Our target was acetophenone carboxylase from Pseudomonadota.

Here is the target sequence: MSKRISPTLNLDDKAGRQFICCASCGAGLVEFGGETHWKDNVPVKVSAVAGLHGWSKSVQPDLQLREFSCPECGHLLDSETGLPEDPYLYDVVNP

And here is the starting minibinder: GKEYYNFDYEEDIKIIDELHEKLVNAKSEEEIQKVLDYVRENYDELKKLRFDLKNYLMDVAQDPDASEEEISDLLIAAIKLDDILHYYKRRKNQ

A model of the two together, with the target as the first chain:
Amino acid sequence: MSKRISPTLNLDDKAGRQFICCASCGAGLVEFGGETHWKDNVPVKVSAVAGLHGWSKSVQPDLQLREFSCPECGHLLDSETGLPEDPYLYDVVNP
Amino acid sequence: GKEYYNFDYEEDIKIIDELHEKLVNAKSEEEIQKVLDYVRENYDELKKLRFDLKNYLMDVAQDPDASEEEISDLLIAAIKLDDILHYYKRRKNQ
Repeated sequence: MSKRISPTLNLDDKAGRQFICCASCGAGLVEFGGETHWKDNVPVKVSAVAGLHGWSKSVQPDLQLREFSCPECGHLLDSETGLPEDPYLYDVVNP
Repeated sequence: GKEYYNFDYEEDIKIIDELHEKLVNAKSEEEIQKVLDYVRENYDELKKLRFDLKNYLMDVAQDPDASEEEISDLLIAAIKLDDILHYYKRRKNQ
């Protein structure tokens, strides 16, 4: 059984256990209900916000764009911005 | 409709743009503090807006009919909102 929980993620039941999975290819990213967030289990590409086409000015210097992708198919799963020392935004699944 | 976000492309981007512009161009501590007071008073709403905007952006980014301009506008708005909220959190801790 599969339930879409965001534009890019599914919650899948696999043999009585629940996994957060890539909605594009079905790859299991992390088991639901544990202490590990799926963002800690996938590739992350980091680039400077200052270099983005169309960006002009920040309140804070040195902002980074972080892009999280599926390790199996490469689809973009989420993006966020923050300073290098900021933790990832750990959104709650199925609130 | 979409079950996991509620985002008004025209109105919400305008709100984010105006708030960010006020903060970036503030010329005094008083002007900065007025913006931060607004963020504090509306913090839960702005966090919800960030969540909705990110989901909307991810949905639009998968749409083959979406324009590059629309995707770029949404990404820029998301960065502005993150910039605002991270700055607020940093100032609050000082």

Every structure and every change in binding was computed, not measured.

The first variant, L23->Y with M58->K, was predicted to bind less tightly than the starting design, our template. Y23 added a hydrogen bond to target Q60, and K58 formed a salt bridge with target D78 but left target L76. Binder D83 also lost a bond to the backbone of target V59. Perhaps those losses outweighed the new polar contacts, and the template stayed.

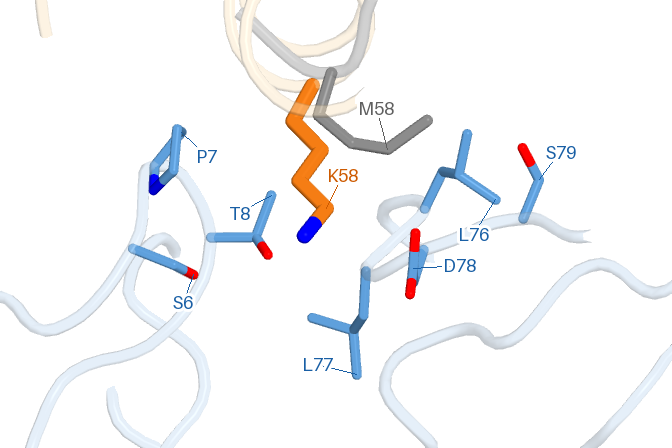
M58->K beside target P7, L76 and D78, with the old side chain gray, the new one orange and target residues blue. Dashes in these pictures mark polar contacts in a single prediction; some don't hold up in repeat predictions, and the text doesn't count them.

Honestly, the variant with H20->I, R50->I, D59->V and D83->I looked like a large step backward in the predictions. No reliable bound arrangement emerged. In the template, D83 on helix 3 had hydrogen-bonded to the backbone of target V59 and Q60. An isoleucine side chain cannot do that, although the other substitutions may also have hurt.

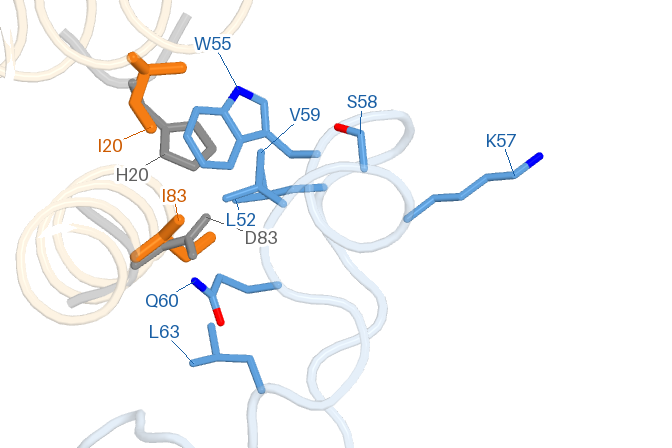
D83->I and H20->I near target W55, V59 and Q60.

For Q62->T with I79->Q, predicted binding worsened sharply. The binder could not be placed with confidence, leaving only the old contacts as clues. Q62 had bonded to the backbone of target P7, and I79 had nestled against target V49, W55 and T81. Threonine may have been too short, or glutamine too polar for that largely hydrophobic patch.

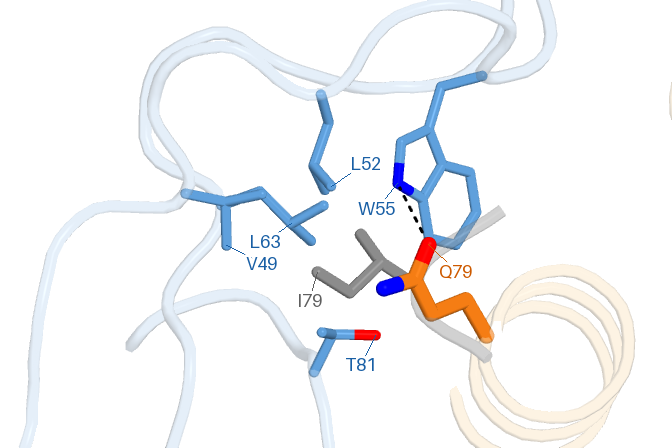
I79->Q among target V49, W55 and T81.

After Y4->M, L23->P, K54->E and D59->L, the modelled interface was plausibly far less stable. Again there was no trustworthy complex. Binder K54 had formed salt bridges with target D78 and D91, so glutamate there would face its own charge. Proline could also have disrupted helix 1.

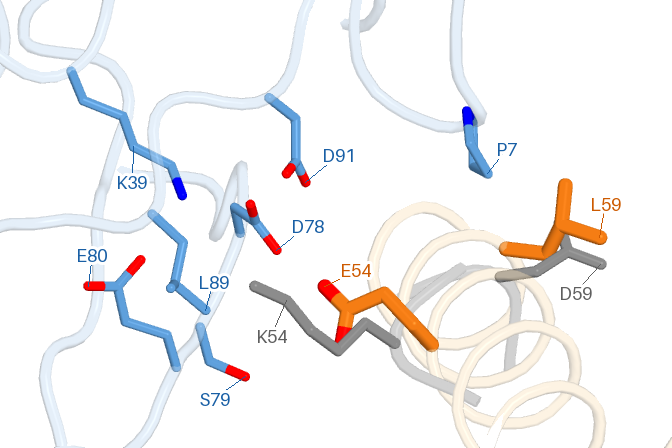
K54->E and D59->L with target P7, D78 and D91.

Together, K54->L, Q62->L, I79->E and Y87->I left a much weaker predicted binder. Its position on the target was unresolved. Removing the charge at 54 and putting an acid at the hydrophobic position 79 were both likely costs, but they could not be separated.

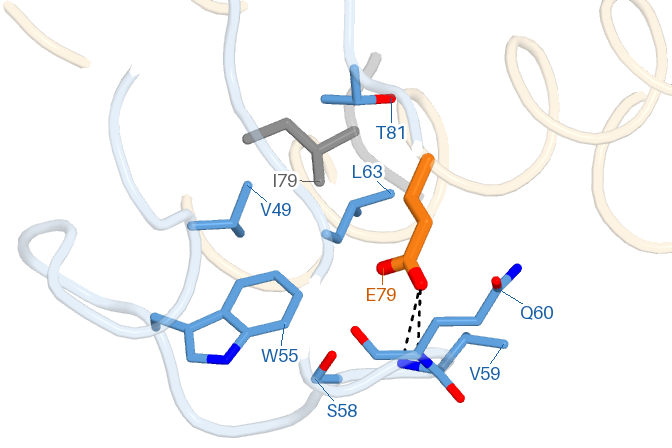
I79->E facing target V49, W55 and T81.

The variant carrying Y4->F and D83->E was predicted to bind more tightly than the template. F4, in the binder's N-terminal loop, kept its contacts with target R4, S6 and P7 and added I5. E83 kept the bonds to the backbone of target V59 and Q60 and gained one to S58. Glutamate's extra methylene may have helped its carboxylate reach into that loop, though neither substitution was tested alone. Both entered the template.

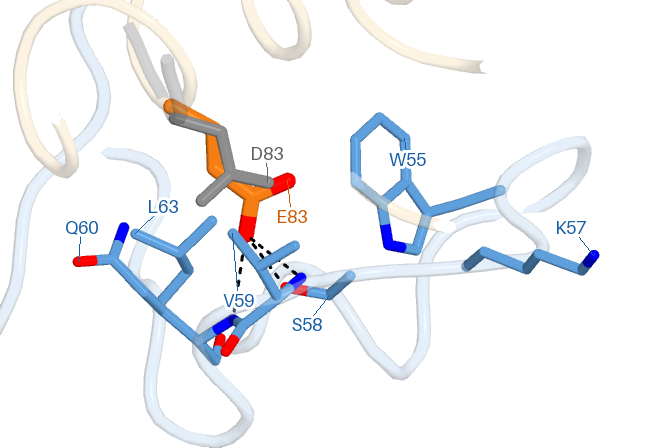
D83->E at target S58, V59 and Q60.

The pair F4->L and D59->G looked like a major setback for computed binding. Neither new residue held a lasting contact, whereas F4 had lain along target R4 through P7 and D59 had touched P7. Binder Q62 also lost its bond to that proline's backbone. The aromatic ring may have been needed, or glycine may have loosened helix 2.

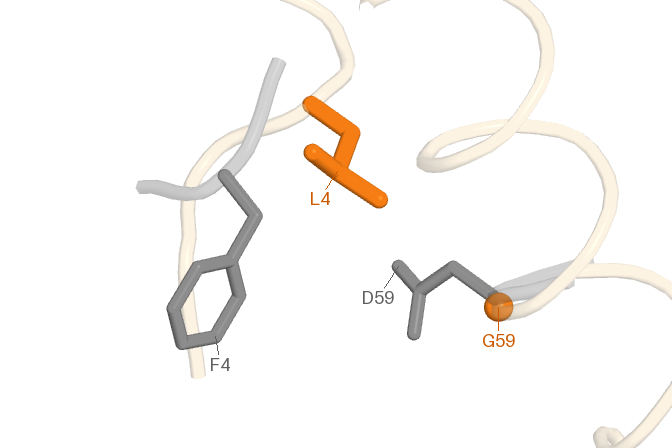
F4->L and D59->G, with the old binder laid onto the new pose and no target residue close enough to draw.

With A61->K and H86->I, predicted binding improved. A61 on helix 2 had made no persistent contact, but the longer lysine reached target L76. On helix 3, I86 gave up histidine's hydrogen bonds to target Q60 and D86 and rested against target Q60, G82 and L83. A nonpolar fit may have served as well as those bonds, or K61 may have compensated. This variant became the template.

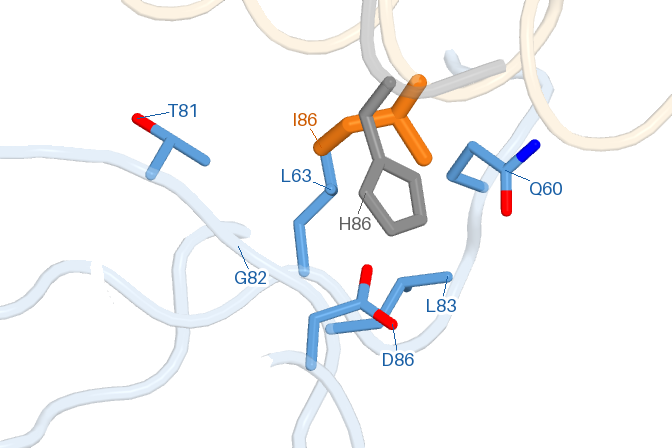
H86->I near target Q60, G82, L83 and D86.

The modelled interface after G1->S, I76->F, A78->H and K89->R was plausibly more stable. Previously idle positions found partners: S1 hydrogen-bonded to target R4, H78 bonded to the side chain and backbone of target S79, and R89 formed a salt bridge with target D86. The broader F76 covered target G54 as well as W55. Any of these could have helped, and all four were carried forward.

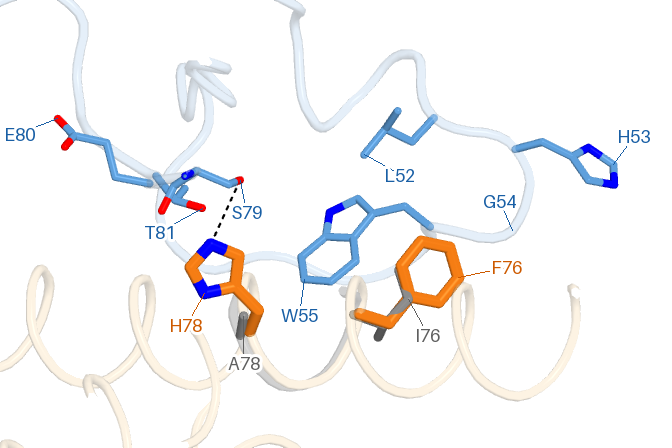
I76->F and A78->H beside target G54, W55 and S79.

L23->M, R50->S, E83->F and R90->L made for a weaker predicted binder. F83 touched target P61 and L63 but made none of glutamate's hydrogen bonds. M23 lost hold of target V59, S50 gave up a marginal contact, and L90 still met target L83. The looser grip around target V59 seemed the likeliest cause, and the template was kept.

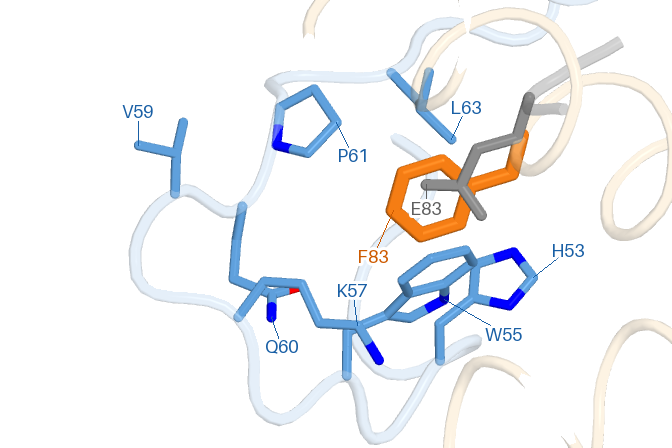
E83->F with target V59, Q60, P61 and L63.

The variant with N55->H and L75->I was expected to bind less tightly than the template. H55 still met target P7, but I75 only grazed target L52 and L65, where leucine had sat against L65. Binder Q62 and E83 each lost a hydrogen bond as well. Isoleucine's branching near the backbone may have fitted poorly, though the contacts did not settle the cause.

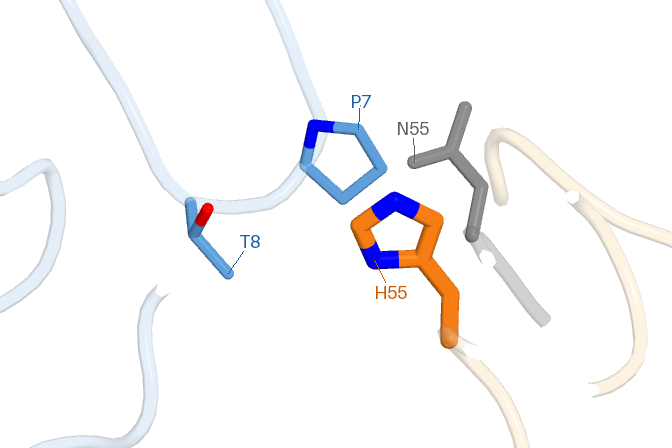
N55->H next to target P7 and T8.

Frankly, the combination of V24->H, N55->V, K61->I and E83->Y looked like a long step backward in the calculations. Y83 stayed against target V59 and Q60 without bonding to them. H24 merely brushed target S58, where valine had spanned K57 to V59, and I61 scarcely reached target L76. The damage probably accumulated across several sites.

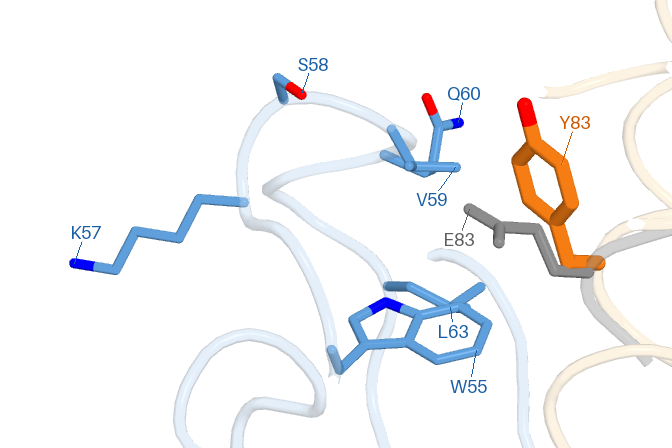
E83->Y beside target S58, V59 and Q60.

As for M58->L with E83->L, computed binding worsened. L58 remained in contact with target L76 and D78. L83 touched target V59, Q60 and L63, but the hydrogen bonds were gone, and binder L23 and V24 lost contacts with the same loop. That suggested glutamate also helped hold the target loop against helix 1.

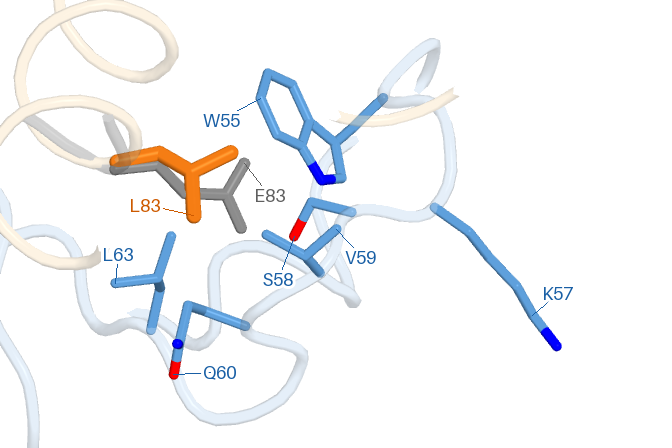
E83->L near target V59, Q60 and L63.

Following E83->W and Y87->F, the predicted interface was plausibly less stable. Tryptophan, like leucine, met target V59, Q60 and L63 without hydrogen bonds, while F87 lost tyrosine's contact with target V59. Helix 1 again shed contacts. Added bulk apparently did not make up for the carboxylate.

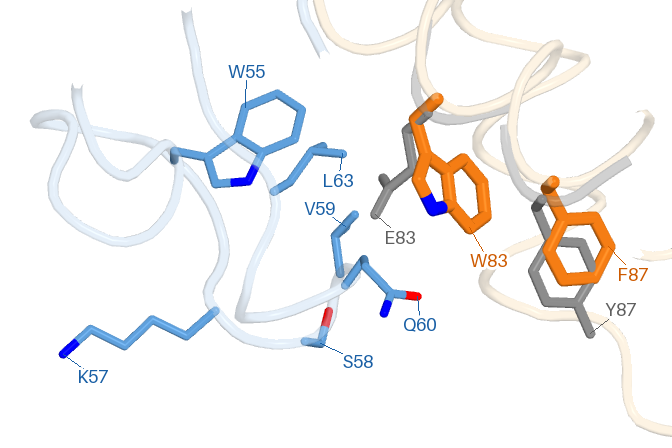
E83->W and Y87->F around target V59, Q60 and L63.

F76->V with E83->K left the binder far weaker by prediction. No dependable complex was found. Valine offered less surface for target G54 and W55, and lysine put a positively charged hydrogen-bond donor where the target loop seemed to prefer an acceptor.

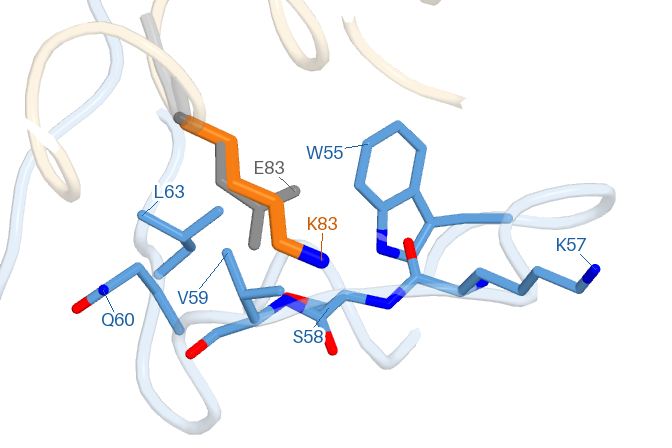
E83->K near target S58, V59 and Q60, with the variant laid onto the earlier design's pose.

The variant bearing F4->I, E21->R, R50->L and D59->H was predicted to bind far less tightly than the template. None of the new residues engaged the target consistently, and binder H78 and E83 each lost a hydrogen bond. Of the replaced residues, only F4 had made substantial contact, so its ring was the leading suspect. However, every loss of that ring came with a substitution at D59, which left the blame uncertain.

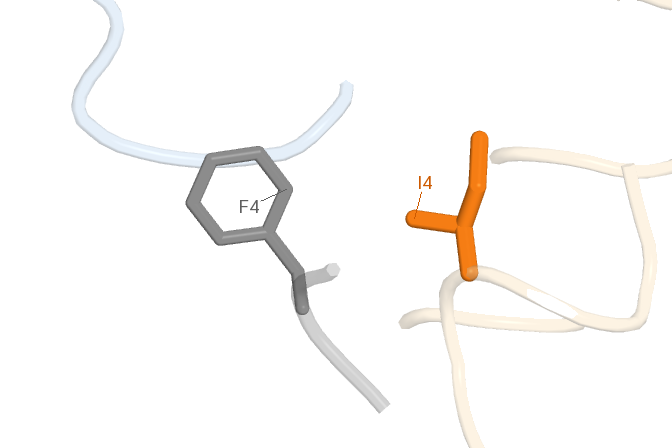
F4->I, with the old binder laid onto the new pose and no target residue near enough to show.

The best design therefore carried G1->S, Y4->F, A61->K, I76->F, A78->H, D83->E, H86->I and K89->R. It was predicted to bind far better than the start, with a confidently modelled interface.

Here is its sequence: SKEFYNFDYEEDIKIIDELHEKLVNAKSEEEIQKVLDYVRENYDELKKLRFDLKNYLMDVKQDPDASEEEISDLLFAHIKLDEILIYYRRRKNQ

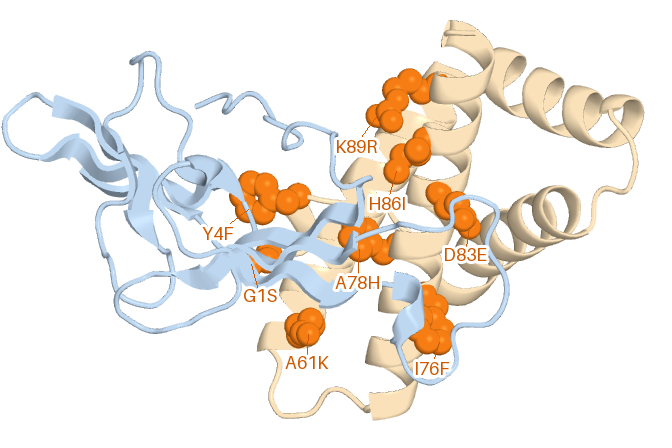
The whole final complex, with the target pale blue, the binder pale orange and side chains that differ from the start as orange spheres.

So what did this target want? The predictions favored an acid at binder position 83, with glutamate in the best design bonding to target S58, V59 and Q60. They favored an aromatic ring at 4 along target R4 through P7, and lysine at 54 facing target D78 and D91. They also favored hydrophobic residues on helix 3: L75 against target L65, F76 and I79 against target W55, and I86 against target L83. Around these, the preferred design used S1, H78 and R89 for polar contacts, and M58 and K61 to cover target L76.

Because substitutions always came in groups, these assignments remained inferences. With that caution, the predictions argued against hydrophobic, aromatic or positive residues at 83, polar residues at 79, removing the positive charge at 54, and giving up the ring at 4 together with the aspartate at 59.